Mutations in a nanobody designed against FliW

The target was the flagellar assembly factor FliW from Jonesia: MTIPHTLTFLAPLPGIGVMNEVTVEPLDDAGLLFAARDQSDRRLFLLDPAPYFQDYTPTLTGETLSELGTDTPDIYVIVTPGGEHSGPSANLLAPIAVNPVSHAALQVILADEWPVRAPLTAA

The starting binder was a 116-residue nanobody: EVQLVESGGGQVETGGSLRLSCQASGSIDDLDNVAWFRQRPGKEREFVATITIELRYLTYGSSVKGRFTISRDNAKSTVYLQMNSLKPEDTAVYYCYAQERTTRSWGQGTQVTVSS

The site combined a hydrophobic patch (target Leu27, Leu33, Phe45, Val79 and Pro81), contacted mainly by the binder's CDR2 loop, with charged target residues (Glu25, Arg37, Asp41 and Arg43). Residues were numbered sequentially along each chain, not by an antibody scheme. All structures and binding effects came from a prediction model, not from laboratory measurement.

The T50I+L55R variant's predicted affinity fell far below that of the starting design, which remained the running best. In CDR2, Thr50 had only grazed target Leu27, whereas Leu55 had packed against target Leu33, Phe45, Val79, Thr80 and Pro81. The variant had no reliable binding pose. A charge in that nonpolar patch was a plausible cause, but the two mutations were not separated.

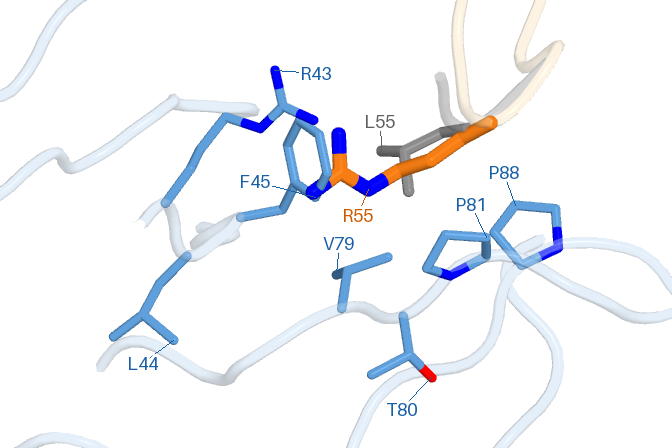
L55R laid onto the earlier design's pose near target Phe45, Val79 and Pro81, with the old side chain gray, the new one orange and target residues blue. In every panel, a dashed line is a polar contact in that particular model; the description keeps to bonds found in a majority of the models.

With L55D alone, modelled binding was far weaker than for the running best. The model could not place the binder with confidence. Aspartate is shorter than leucine and costly to strip of water, so it probably suited the hydrophobic patch poorly.

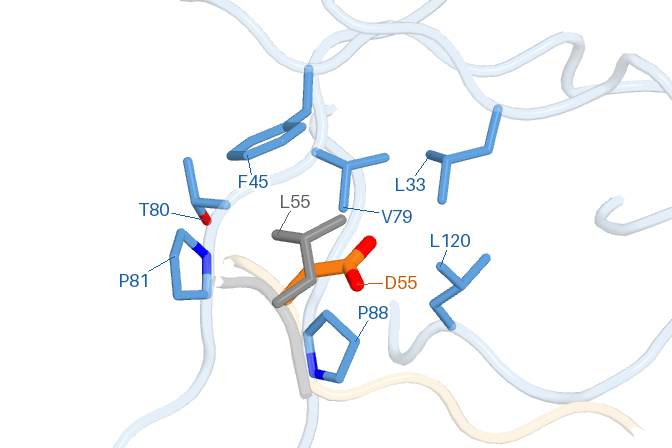
L55D laid onto the earlier design's pose, with target Leu33, Phe45 and Val79.

E100R+R104K was predicted to make a better binder and became the running best. CDR3 position 100 had no stable target contact before or after, and Lys104 only brushed target Glu25, where Arg104 had formed a salt bridge. Elsewhere, binder Glu54 gained packing with target Pro81, and binder Tyr57 with target Tyr52. The mutated residues' own contacts did not explain the gain, and neither could be credited alone.

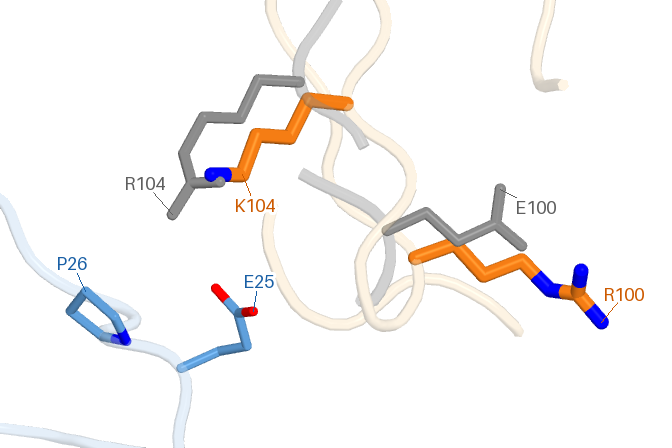
E100R+R104K, with target Glu25 and Pro26.

Once E54H was introduced, the computed interaction weakened. Glu54 in CDR2 had formed a salt bridge with target Arg43 and packed against target Phe45 and Pro81. Histidine still touched Arg43 and Phe45 but lost the salt bridge and the proline contact, suggesting that the negative charge mattered.

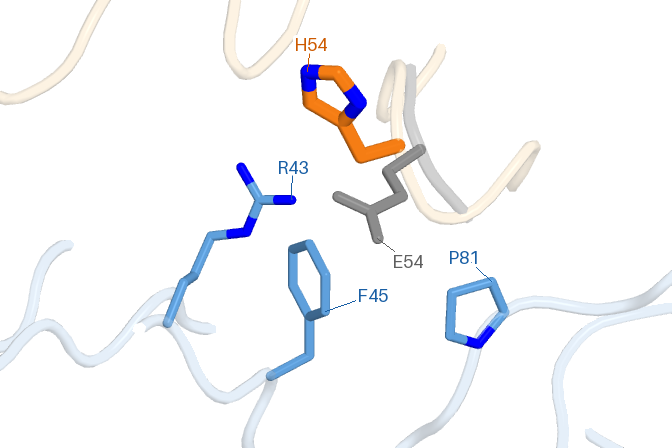
E54H, with target Arg43, Phe45 and Pro81.

N33T was flagged for a predicted loss of affinity. Asn33 in CDR1 had formed a hydrogen bond to the backbone of target Leu27, and threonine did the same, so the contacts left the loss unexplained.

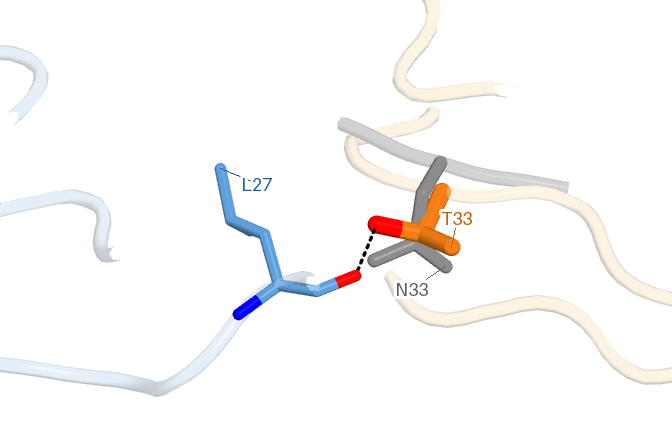
N33T, with target Leu27.

The N33F variant's predicted affinity decreased sharply. No dependable pose emerged to compare with the hydrogen bond between Asn33 and target Leu27. The phenyl ring may have been too large for a position so close to the target backbone.

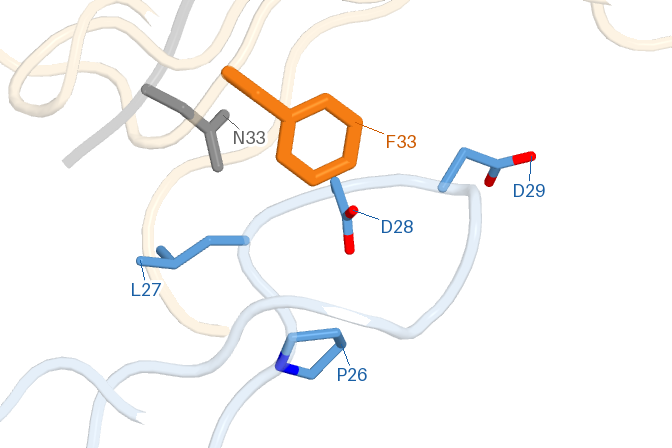
N33F, with target Pro26, Leu27, Asp28 and Asp29.

With R101G in place, modelled binding was far stronger, and this design became the running best. Arg101 in CDR3 had formed a salt bridge with target Asp41 but also pressed against the like-charged target Arg37. Glycine barely reached target Glu25 and Arg37. Binder Thr52 gained packing with target Phe45, and binder Tyr57 with target Leu33. Binder Arg100 now approached Arg37, so relief of repulsion was at most a partial explanation. Removing a bulky side chain may have let the loop settle more favorably.

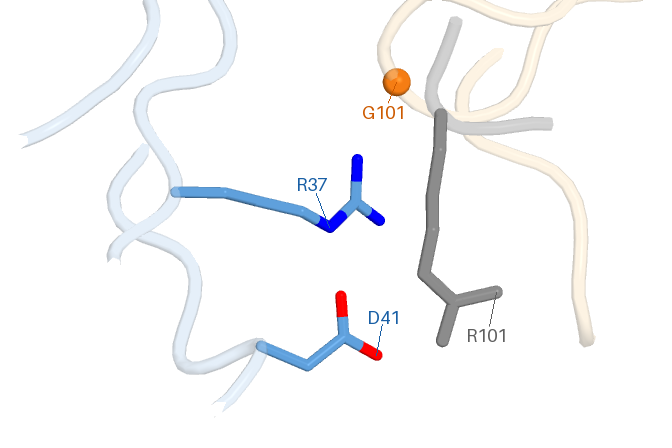
R101G, with target Arg37 and Asp41.

Against the running best, Y57L was predicted to leave a much poorer binder. Tyr57 in CDR2 had packed against target Leu33, Tyr52, Pro88 and Leu120 and formed a hydrogen bond to Tyr52. Leucine kept only the Pro88 contact, and binder Thr52 and Leu55 also lost some packing. The smaller side chain apparently could replace neither the ring's reach nor its hydroxyl.

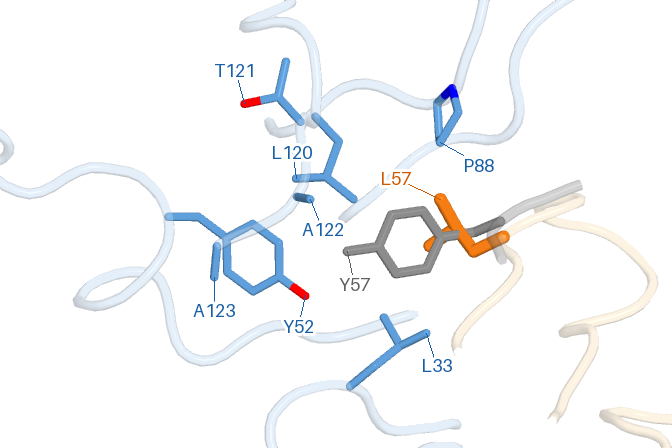
Y57L, with target Leu33, Tyr52, Pro88 and Leu120.

Once T52I was introduced, the computed interaction strengthened, and the mutation was carried forward. Thr52 in CDR2 had packed against target Leu33 and Phe45, whereas isoleucine packed against target Leu27 and Leu33. It retained threonine's branching at the beta carbon while replacing the hydroxyl with hydrocarbon, which probably suited the two leucines.

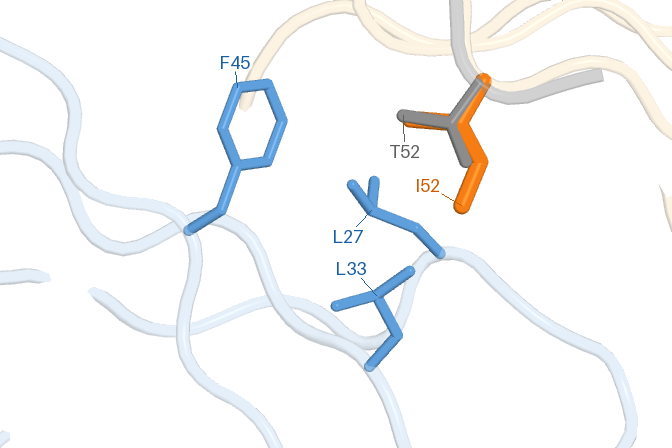
T52I, with target Leu27, Leu33 and Phe45.

The reversion R100E was flagged for a predicted drop in affinity. In the running best, Arg100 lay against target Arg37 and formed a salt bridge with target Asp41, much as Arg101 once had. Glutamate made no lasting contact, and a new hydrogen bond from binder Lys65 to the backbone of target Ala123 did not compensate. Arginine's contacts here seemed to outweigh the nearby like charge.

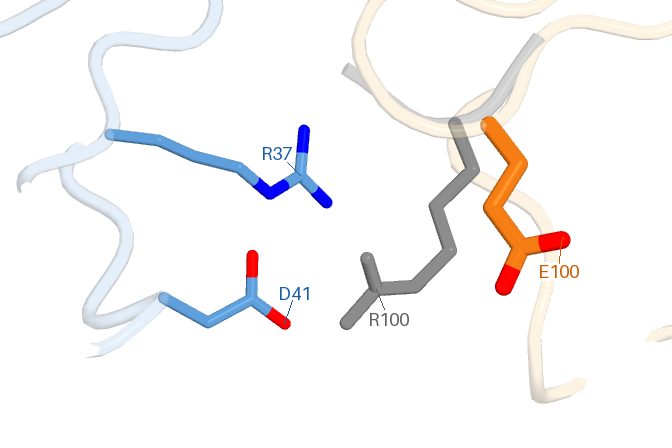
R100E, with target Arg37 and Asp41.

The I52L variant's predicted affinity decreased greatly. Leucine contacted target Leu27 and Leu33 just as isoleucine had, but binder Leu55 lost its packing with Leu33, while binder Arg56 gained hydrogen bonds to the backbone of target Gly82 and Gly83. Because the two side chains are isomers, shape was the likely difference, with the shifted branch perhaps displacing CDR2.

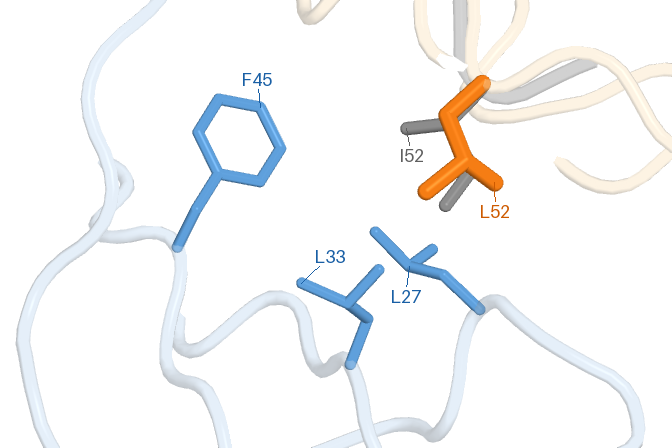
I52L, with target Leu27, Leu33 and Phe45.

With Y57F+K104H, modelled binding was far weaker than for the running best. Phe57 lost the hydrogen bond to target Tyr52 and the contact with target Leu33, packing instead against target Tyr52, Leu120, Thr121 and Ala122. Lys104, which by then formed a salt bridge with target Glu25, gave way to a histidine that scarcely touched it. Either lost polar interaction, or both, could have been responsible.

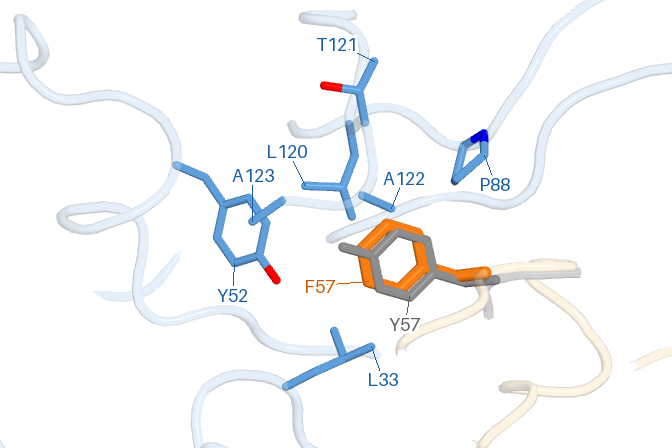
Y57F from Y57F+K104H, with target Leu33, Tyr52 and Leu120.

L55F was predicted to make a much poorer binder than the running best. Phenylalanine kept leucine's contacts with target Leu33, Phe45, Val79, Pro81 and Pro88 and added target Thr80. However, binder Tyr57 lost its packing with target Leu33 and Leu120 and its hydrogen bond to target Tyr52. The larger ring appeared to fit at its neighbor's expense.

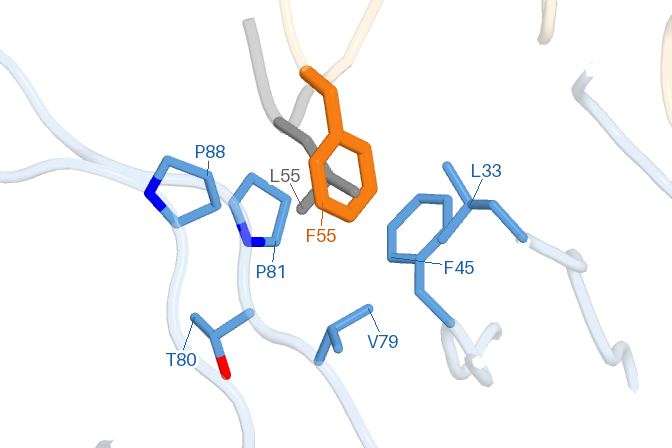
L55F, with target Leu33, Phe45, Val79, Pro81 and Pro88.

Once N33F+T102S was introduced, the computed interaction weakened severely. Asn33 had bonded to the backbone of target Leu27, and Thr102 in CDR3 had packed against target Glu25, but the variant could not be placed reliably. N33F alone had behaved the same way earlier, so little could be inferred about serine.

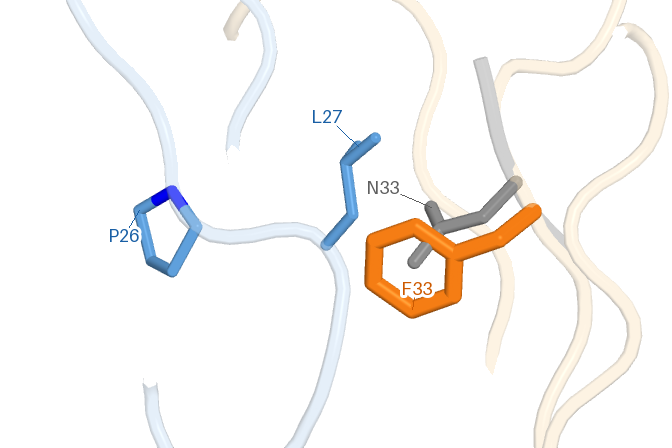
N33F from N33F+T102S, with target Pro26 and Leu27.

T50V+L55D was flagged for a large predicted loss of affinity. Thr50 had been marginal to the interface and Leu55 central to the hydrophobic patch, and the model found no convincing pose with both replaced. This matched the earlier result for L55D alone and left the effect of valine unknown.

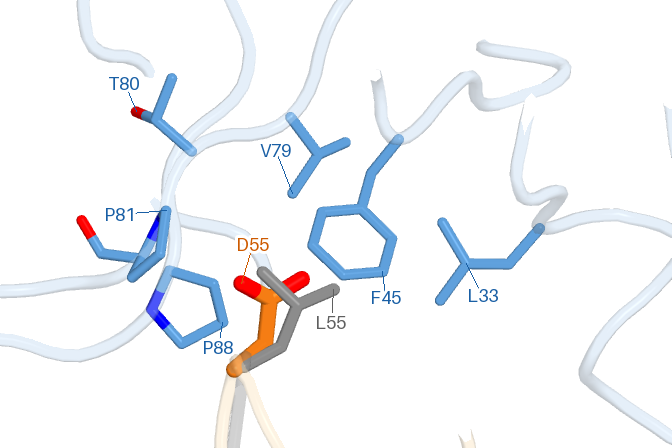
L55D from T50V+L55D laid onto the earlier design's pose, with target Leu33, Phe45 and Val79.

The T102I variant's predicted affinity was about the same as that of the running best, which was retained. Both side chains packed against target Glu25, suggesting that the threonine hydroxyl was dispensable and that extra hydrocarbon offered little beside a charged residue.

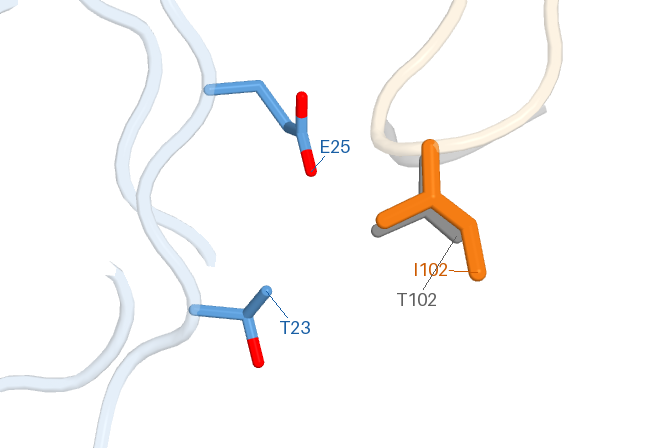
T102I, with target Thr23 and Glu25.

With N33A in place, modelled binding was essentially unchanged, and the mutation was not adopted. Alanine gave up the backbone hydrogen bond and only grazed target Leu27, while binder Gln99 gained packing there. The hydrogen bond thus seemed nonessential. Together with the threonine and phenylalanine results, this suggested that the position tolerated a small side chain better than a beta-branched or bulky one.

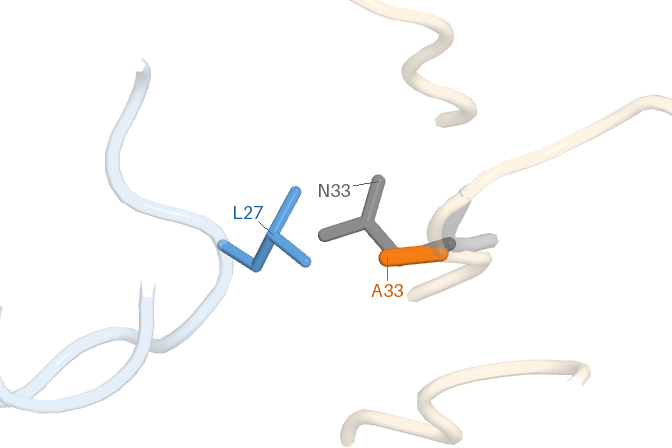
N33A, with target Leu27.

The best design overall carried T52I+E100R+R101G+R104K. It had a confidently modelled interface and was predicted to bind far better than the starting design.

Its sequence was: EVQLVESGGGQVETGGSLRLSCQASGSIDDLDNVAWFRQRPGKEREFVATIIIELRYLTYGSSVKGRFTISRDNAKSTVYLQMNSLKPEDTAVYYCYAQRGTTKSWGQGTQVTVSS

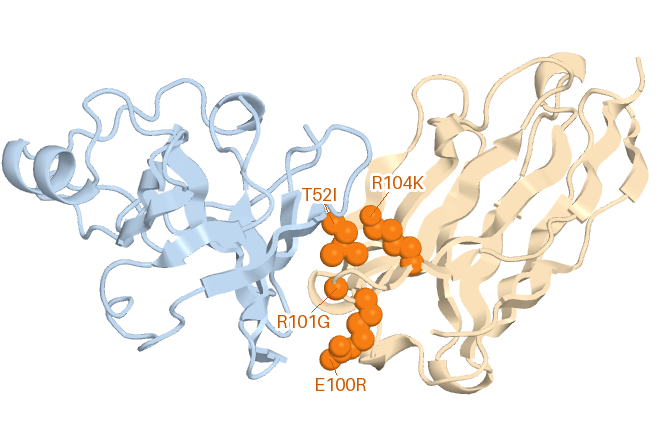
The final complex, with the target pale blue, the binder pale orange and side chains that differ from the start as orange spheres.

The predictions favored a closely fitted CDR2 on the target's hydrophobic patch. This meant isoleucine at binder position 52 against target Leu27 and Leu33, leucine at 55 against target Leu33, Phe45, Val79, Pro81 and Pro88, and tyrosine at 57, which both packed and formed a hydrogen bond to target Tyr52. Hydrophobicity alone was not enough, since leucine at 52 or 57 and phenylalanine at 55 were all strongly disfavored, as was every design with a charge at 55.

Around that core, the predictions favored glutamate at binder position 54 for target Arg43, and arginine at 100 for target Asp41, with glycine rather than a second arginine at 101. The best design also paired binder Asp32 with target Arg37 and Arg43, and binder Lys104 with target Glu25, although neither position was tested alone. Binder position 102 accepted threonine or isoleucine, and position 33 accepted asparagine or alanine, whereas threonine and especially phenylalanine were to be avoided there.